# Shaping a minibinder against a bacterial DUF4304 protein

Our target is a bacterial protein containing a DUF4304 domain. The site is a stretch of beta strands with polar and aromatic side chains, bordered by loops and a little helix.

Here is the target: MSKKPREIFLKGCNEIAEVLILHGFKVAQKGQTVSKRPNKDITLQVYFQSSHYNDENSVTIIPHITVYSKAVKTFDIKAYKNEYCTGIVWGKQLCYILGAEYKIWNLAKTSYARTVSEIQKALTDTVLPLFDVFCKSSDEIIEYGITQKLDISLSYFLVFGGKETAEQVFQTKINQCRYKGQYMKLYNTLLNMKEDNIDPKYNEFVGAGEMKMAYLQGLRLR

And here is our starting minibinder, 64 residues long: MTFEEELEDEIEKLAKEYGDSDELYDELEKAATKVAKKYPDESHGYYAMFPFIFEKAEKIVKKQ

Structure prediction before any mutation:
């Protein structure tokens, strides 16, 4: 009578998704992905990551919240020289949106109902209001991202905000980063490289590719 | 061979092997995780790619 972990996982995904369906989201990939296209450019997405180590007692679900832009995708493919770019504008695991340490929810056995309820509440109370921001105009999204210091993709600012705005955002991000020395070391290296030798697809460290892309787009740090 | 090239090879292989099955998605996640560990400099945040990996596999399955 017990069900395979995969069946329990998908059942949980589809039950959680009901609160999103009420808001116009559509289910795909047998319930693992729930998405909405509020306009021609933006896709709002919730993806439920599983684990291949699931068993009768532990059925992992890790929700990921992501916003994509078609215009950013087109830009990134060219700017990063990478056909696999998806156009990410912003994304974060649900637990980090809630301000928690890394957390894994469990759908197994007696944890099932509480996990479904907790994630549904987080989606309704926290995620949907955040998604509403991304349904606004590009000018409003840019304003929100700057004033609330939301980690919006630099590409979004380049596409919709212009070079001057993107350069200011890029400078602010580097100035506030824990690893500023590492970024500045890379930047100084780029100043002495031929542009043909700069590969923004390759990330020596988190953010290296974005710095290389920014440099190739003509952004400069003070 | 790049992270994306090896990942594409795994997607094709798994789509052929598992077809339109629930197991396909588990196998795709497992394979993508293994490939990402081989290319740590290229695969930061690879979990965000999983829905697109699934979409690519589904297109291959439909063409079979």
């Amino acid at each position: 009578m017990s069900k395979k972990p995969r069946e329990i996982f998908l059942k949980g995904c589809n039950e959680i998704a009901e609160v999103l369906i009420l808001h116009g989201f559509k289910v795909a990939q047998k319930g693992q992905t729930v998405s909405k296209r509020p306009n021609k450019d933006i896709t709002l997405q919730v993806y439920f990551q599983s684990s291949h180590y699931n068993d009768e007692n532990s059925v992992t679900i890790i929700p990921h919240i992501t916003v994509y832009s078609k215009a950013v995708k087109t830009f990134d493919i060219k700017a990063y020289k990478n056909e696999y770019c998806t156009g990410i504008v912003w994304g974060k695991q649900l637990c980090y949106i809630l301000g928690a340490e890394y957390k894994i929810w469990n759908l197994a056995k007696t944890s099932y109902a509480r996990t479904v309820s907790e994630i549904q509440k987080a989606l309704t109370d926290t995620v949907l209001p955040l998604f509403d921001v991304f349904c606004k105009s590009s000018d409003e999204i840019i304003e929100y991202g700057i004033t609330q210091k939301l980690d919006i993709s630099l590409s979004y600012f380049l596409v919709f905000g212009g070079k001057e705005t993107a350069e200011q955002v890029f400078q602010t991000k580097i100035n506030q980063c824990r690893y500023k020395g590492q970024y500045m070391k890379l930047y100084n290296t780029l100043l002495n490289m031929k542009e043909d030798n700069i590969d923004p697809k390759y990330n020596e460290f988190v953010g290296a590719g974005e710095m290389k892309m920014a440099y190739l787009q003509g952004l400069r740090l003070r | 061979m790049t992270f994306e090239e090896e990942l594409e090879d795994e997607i094709e292989k798994l789509a052929k092997e598992y077809g339109d099955s629930d197991e396909l998605y588990d196998e795709l996640e497992k394979a993508a995780t293994k490939v990402a560990k081989k290319y740590p400099d290229e695969s930061h945040g690879y979990y965000a790619m999983f829905p697109f990996i699934f979409e690519k596999a589904e297109k291959i399955v439909k063409k079979q």

Nobody has measured binding here; every structure and effect is a computed prediction. Each step makes one or more swaps in the best binder so far, which I'll call the parent sequence.

## The first and third helices

We begin with p.Glu4Gln, and predicted binding by this variant resembles that of the parent sequence. The binder's glutamate hydrogen-bonds to target Asn82 and forms a salt bridge with target Lys201. Glutamine keeps only the packing against target Tyr84, so those polar links seem to be worth little. We stay with glutamate.

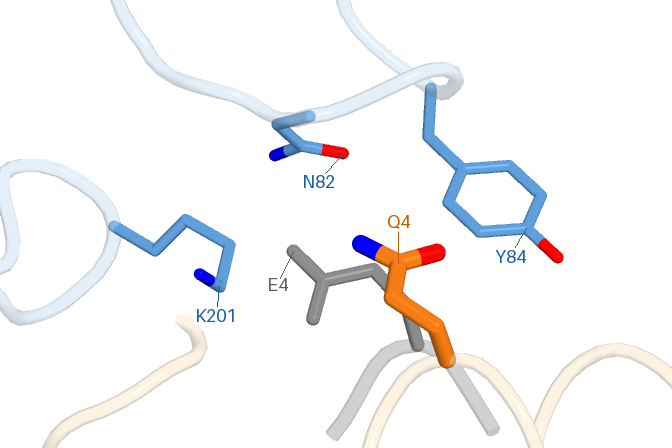
The p.Glu4Gln swap, with the old side chain gray, the new one orange, and target Asn82, Tyr84 and Lys201 blue. Throughout, dashed lines are the polar contacts of just the one model drawn; the description keeps to bonds found in a majority of the models.

Step two is p.Ala48Asn + p.Phe50Met, and the predicted effect is that binding gets much stronger. Binder Asn48 keeps the backbone hydrogen bond to target Tyr68 and, being longer than alanine, reaches target Ile88. Binder Met50 rests on target Tyr47, as phenylalanine did. Elsewhere, binder Glu29 gains a hydrogen bond to the backbone of target Ser50, and binder Glu58 gains one to target Gln29. The helices may sit more snugly, though we can't credit either swap alone. Both go forward.

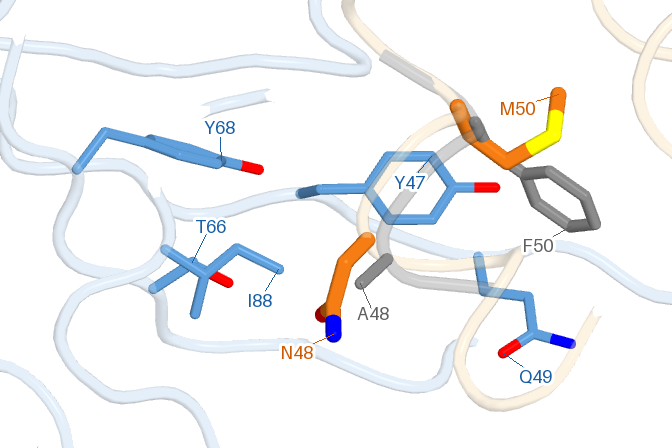
The p.Ala48Asn + p.Phe50Met swaps beside target Tyr47, Tyr68 and Ile88.

For the binder carrying p.Glu8Gln, modelled association is on par with the parent sequence. Glutamate touches and hydrogen-bonds to target Tyr84, while glutamine makes no lasting contact. That interaction looks dispensable, and the swap isn't kept.

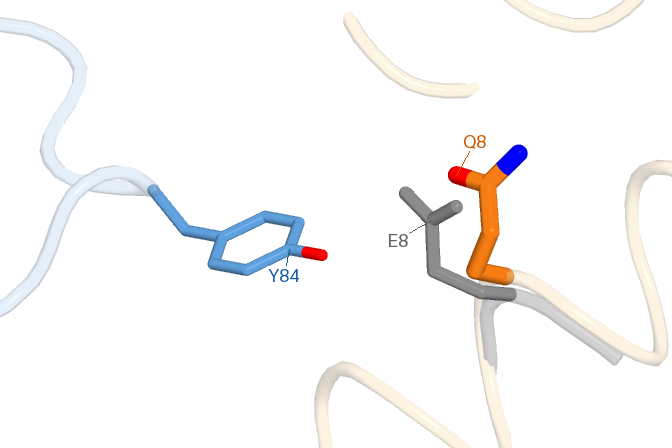
The p.Glu8Gln swap near target Tyr84.

## The loop before the third helix

Step four is p.Asp41Asn, and this variant's predicted binding surpasses that of the parent sequence. Aspartate meets target Asn203 backbone to backbone. Asparagine hydrogen-bonds to the backbone of target Asn203 and Glu204, and nestles against target Asn203 and Phe205. Why might that help? An amide can donate hydrogen bonds, which a carboxylate cannot, and it removes a negative charge near the target's glutamate. We carry it forward.

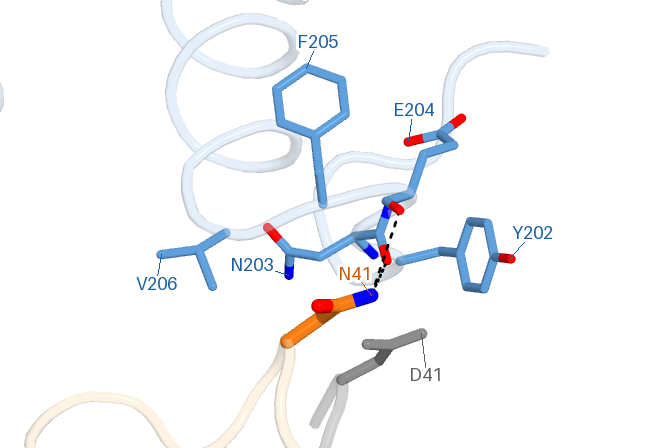
The p.Asp41Asn swap alongside target residues Tyr202 through Val206.

The expected effect of p.Asn41Phe + p.Phe54Asp is that binding gets much weaker. Binder Phe41 lies against the same target loop but forfeits the hydrogen bonds. Binder Phe54 covers target Gln29, Gln32 and Tyr47, whereas aspartate reaches only Gln29. Notice that binder Glu29, though unchanged, loses its hydrogen bonds too. Either swap could be responsible, and we keep neither.

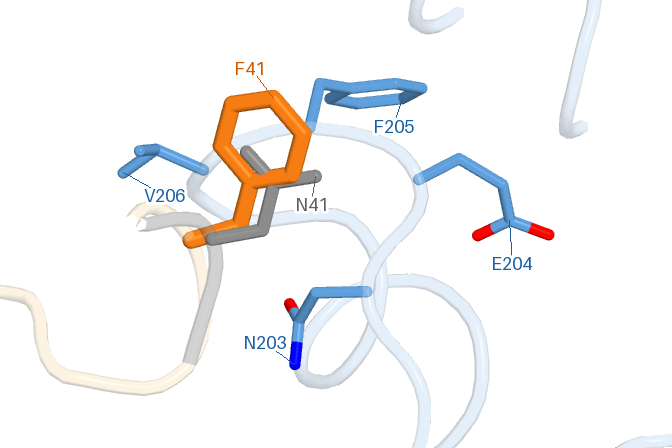
The p.Asn41Phe swap with target Asn203, Glu204 and Phe205.

## The second helix and the target's strands

With p.Glu4Gln + p.Glu29Ser + p.Pro51Ile, computed association is heavily disfavored relative to the parent sequence. No reliable bound arrangement emerges, so we can only examine what is replaced. Binder Glu29 hydrogen-bonds to target Gln32, Tyr47 and the Ser50 backbone, while binder Pro51 sits against target Thr33, Gln45 and Tyr47. Since p.Glu4Gln was neutral earlier, suspicion falls on the other two swaps.

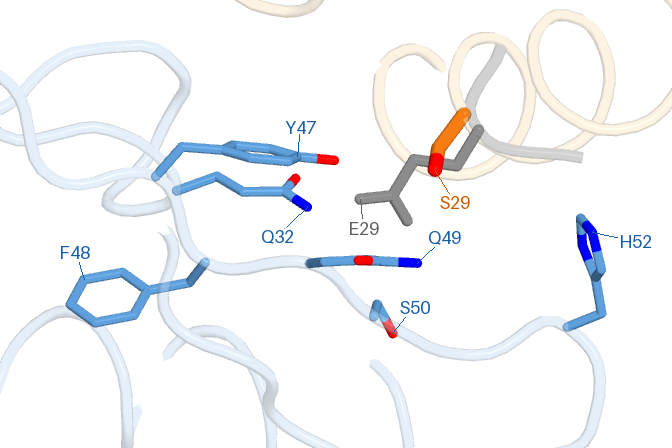
The p.Glu29Ser swap with target Gln32, Tyr47 and Ser50.

Predicted binding by the p.Glu29Arg + p.Glu42Asp + p.Phe52Trp variant trails far behind the parent sequence. Arginine, longer and oppositely charged, leaves glutamate's partners for target His52. Binder Asp42 still hydrogen-bonds to target Asn203, while binder Trp52 trades phenylalanine's contacts with target Tyr68 and Thr86 for target Tyr84. The new contacts apparently can't make up for the old.

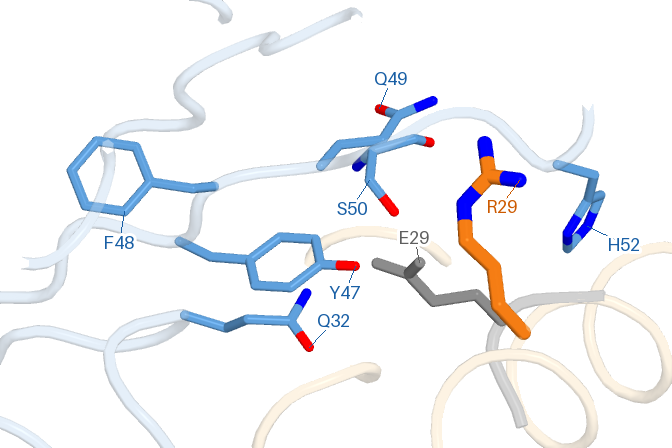
The p.Glu29Arg swap with target Gln32, Tyr47, Ser50 and His52.

Step eight is p.Glu29Met alone, and the modelled effect is much weaker binding. Methionine has similar reach but no carboxylate to accept hydrogen bonds, and it only grazes target Tyr47 and His52. The binder shifts, and even its Asn41 loses hold of target Asn203. Because this swap comes by itself, we can infer that Glu29 helps position the whole binder.

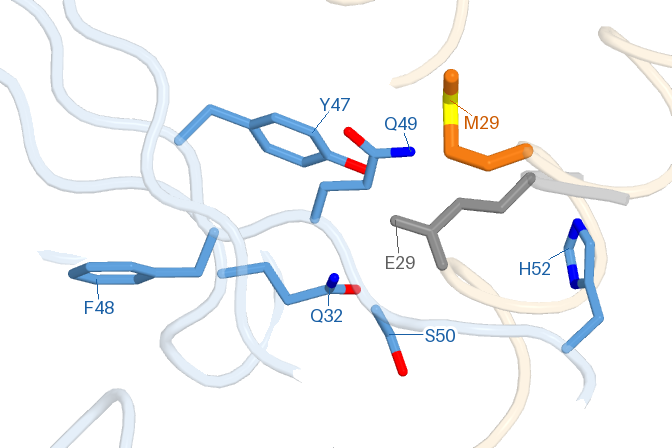
The p.Glu29Met swap among target Gln32, Tyr47, Ser50 and His52.

For p.Lys30Met + p.Tyr47Thr + p.Phe54Val, predicted association is strongly disfavored. Binder positions 30 and 47 still touch target His52 and His64, respectively. But binder Val54, smaller than phenylalanine, loses target Gln32 and Tyr47, and binder Glu29 again loses its hydrogen bonds. Perhaps the ring steadies the partners it shares with that glutamate, although the accompanying swaps leave room for doubt. Our parent sequence is still the one from step four.

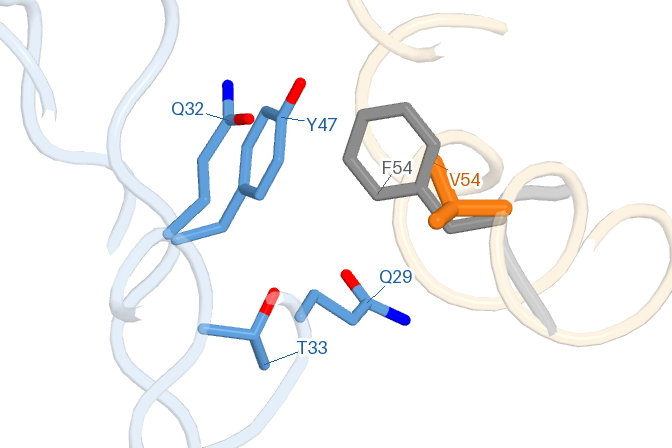
The p.Phe54Val swap with target Gln29, Gln32, Thr33 and Tyr47.

## Across the helical face and its loops

Step ten is p.Glu8Tyr + p.Asn48Leu, whose computed binding resembles that of the parent sequence. Binder Tyr8 leans on target Tyr84, as glutamate does. Binder Leu48 preserves both the contact with target Ile88 and the backbone hydrogen bond to target Tyr68, neither of which requires an amide side chain. These swaps aren't adopted.

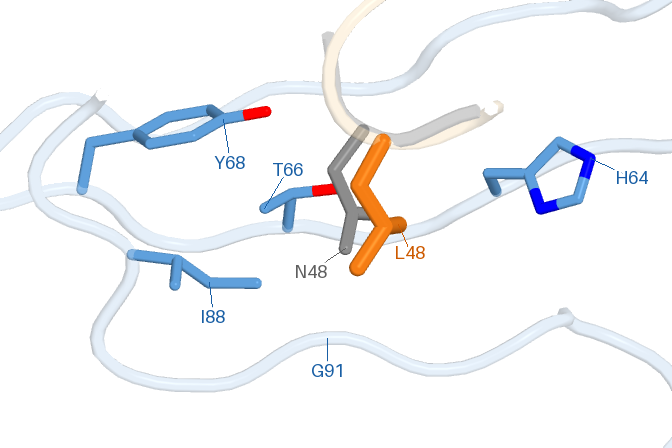
The p.Asn48Leu swap near target Thr66, Tyr68 and Ile88.

The predicted effect of p.Glu29Leu + p.Asn41Gln + p.Phe54Leu is that binding gets far weaker. Binder Leu29 touches target Ser51 but cannot reproduce glutamate's hydrogen bonds. Binder Gln41 stays on the target loop, now hydrogen-bonding only backbone to backbone, and binder Leu54 retains only target Gln29. With all three positions disturbed, we can't apportion the loss.

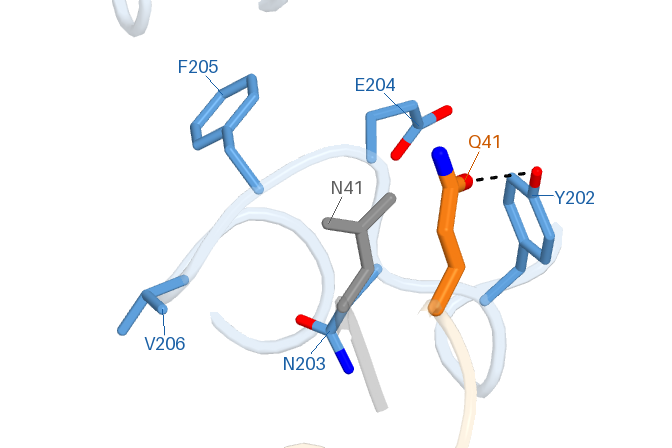
The p.Asn41Gln swap beside target Tyr202, Asn203 and Glu204.

For the binder carrying p.Asp22Lys + p.Glu29Ser + p.Tyr47Leu, modelled association is sharply disfavored. Its placement is too uncertain for us to read new contacts. In the parent sequence, binder Asp22 forms a salt bridge with target Lys30, which lysine might repel, and binder Tyr47 rests on target His64. Serine is probably too short to replace binder Glu29, which could be explanation enough. The parent sequence stands.

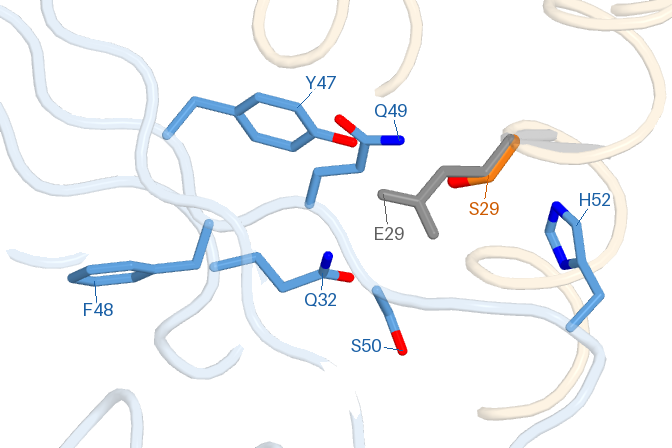
The p.Glu29Ser swap, overlaid on the earlier design's pose, with target Gln32, Tyr47 and Ser50.

Predicted binding by the p.Glu8Tyr + p.Asp26Glu + p.Tyr47Glu variant surpasses that of the parent sequence. Each position keeps its partner: binder 8 with target Tyr84, binder 26 with target Arg6, and binder 47 with target His64. So these contacts don't explain the gain. Glutamate may suit the neighboring arginine and histidine, but that is conjecture. All three swaps go forward.

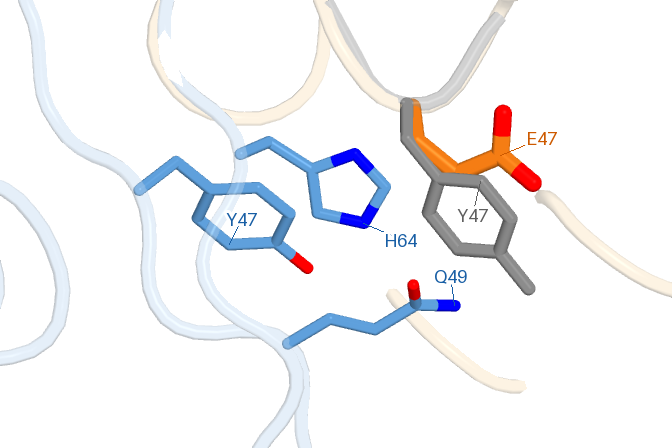
The binder's p.Tyr47Glu swap with target Tyr47, Gln49 and His64.

The expected effect of p.Glu4Arg + p.Glu42Leu + p.Asn48His is weaker binding. Binder Arg4 stays against target Tyr84 and adds a hydrogen bond to its backbone. Binder Leu42 exchanges a hydrogen bond to the target's Asn203 backbone for packing. In this parent sequence, binder Asn48 hydrogen-bonds to target Thr66; histidine bonds to target Thr86 instead. The lost bonds may outweigh the new ones, and we keep none of these swaps.

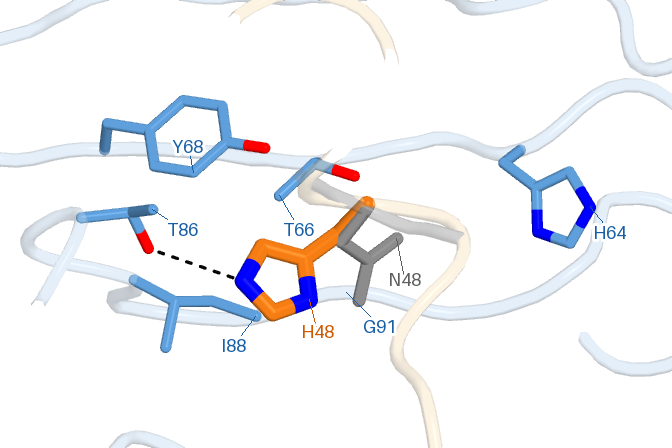
The p.Asn48His swap among target Thr66, Tyr68, Thr86 and Ile88.

With p.Glu29Leu + p.His44Val + p.Pro51Leu, predicted association is far less favorable than for the parent sequence. We get no trustworthy picture of the complex. The swaps replace the histidine that touches target Val206, the proline that fits against the strands, and the hydrogen-bonding glutamate. Step eight suggests that losing the glutamate could suffice. We leave all three swaps behind.

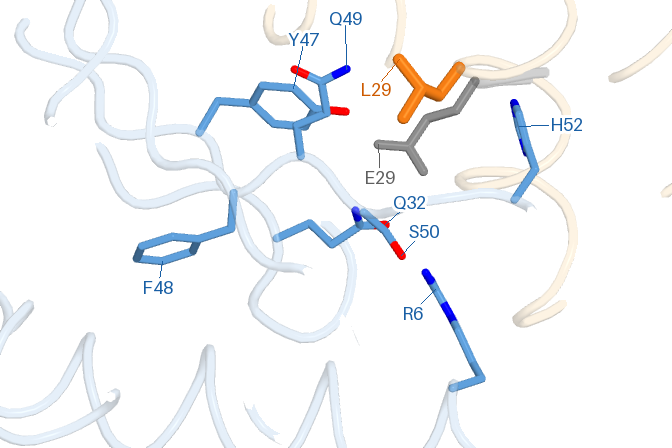
The p.Glu29Leu swap with target Arg6, Gln32, Tyr47 and Ser50.

## The whole interface

The best design comes from step thirteen and carries p.Glu8Tyr + p.Asp26Glu + p.Asp41Asn + p.Tyr47Glu + p.Ala48Asn + p.Phe50Met. Its interface is confidently modelled, and its predicted binding is far better than at the start.

Here is its sequence: MTFEEELYDEIEKLAKEYGDSDELYEELEKAATKVAKKYPNESHGYENMMPFIFEKAEKIVKKQ

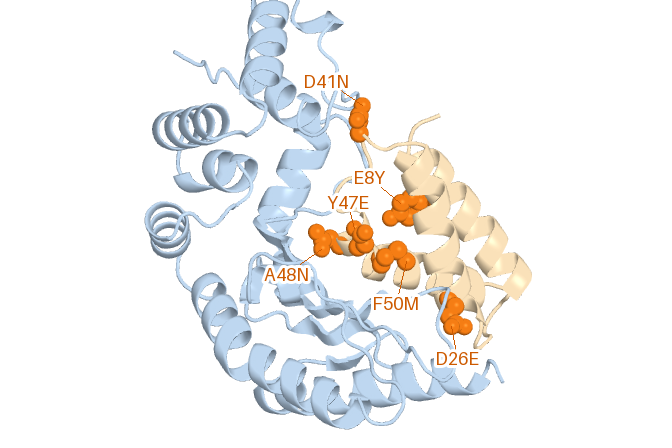
The final complex, with the target pale blue, the binder pale orange, and side chains that differ from the start as orange spheres.

So what does this target want? Above all, the predictions favor glutamate at binder position 29, hydrogen-bonding to target Gln32, Tyr47 and the Ser50 backbone. They also favor asparagine at binder position 41, a short amide against the backbone of target Asn203 and Glu204. The binder's aromatic Phe54 and compact Pro51 look worth preserving, though they are only ever replaced alongside other residues.

The binder's Asn48 and flexible Met50 are favored as a pair, and its Tyr8, Glu26 and Glu47 as a group. Binder positions 4 and 8 tolerate glutamine, and 48 appears to accept leucine. What the predictions discourage is a short, hydrophobic or positive side chain at binder position 29 and, less certainly, a smaller one at 54: both go with losing the hydrogen bonds that seem to hold this binder in place.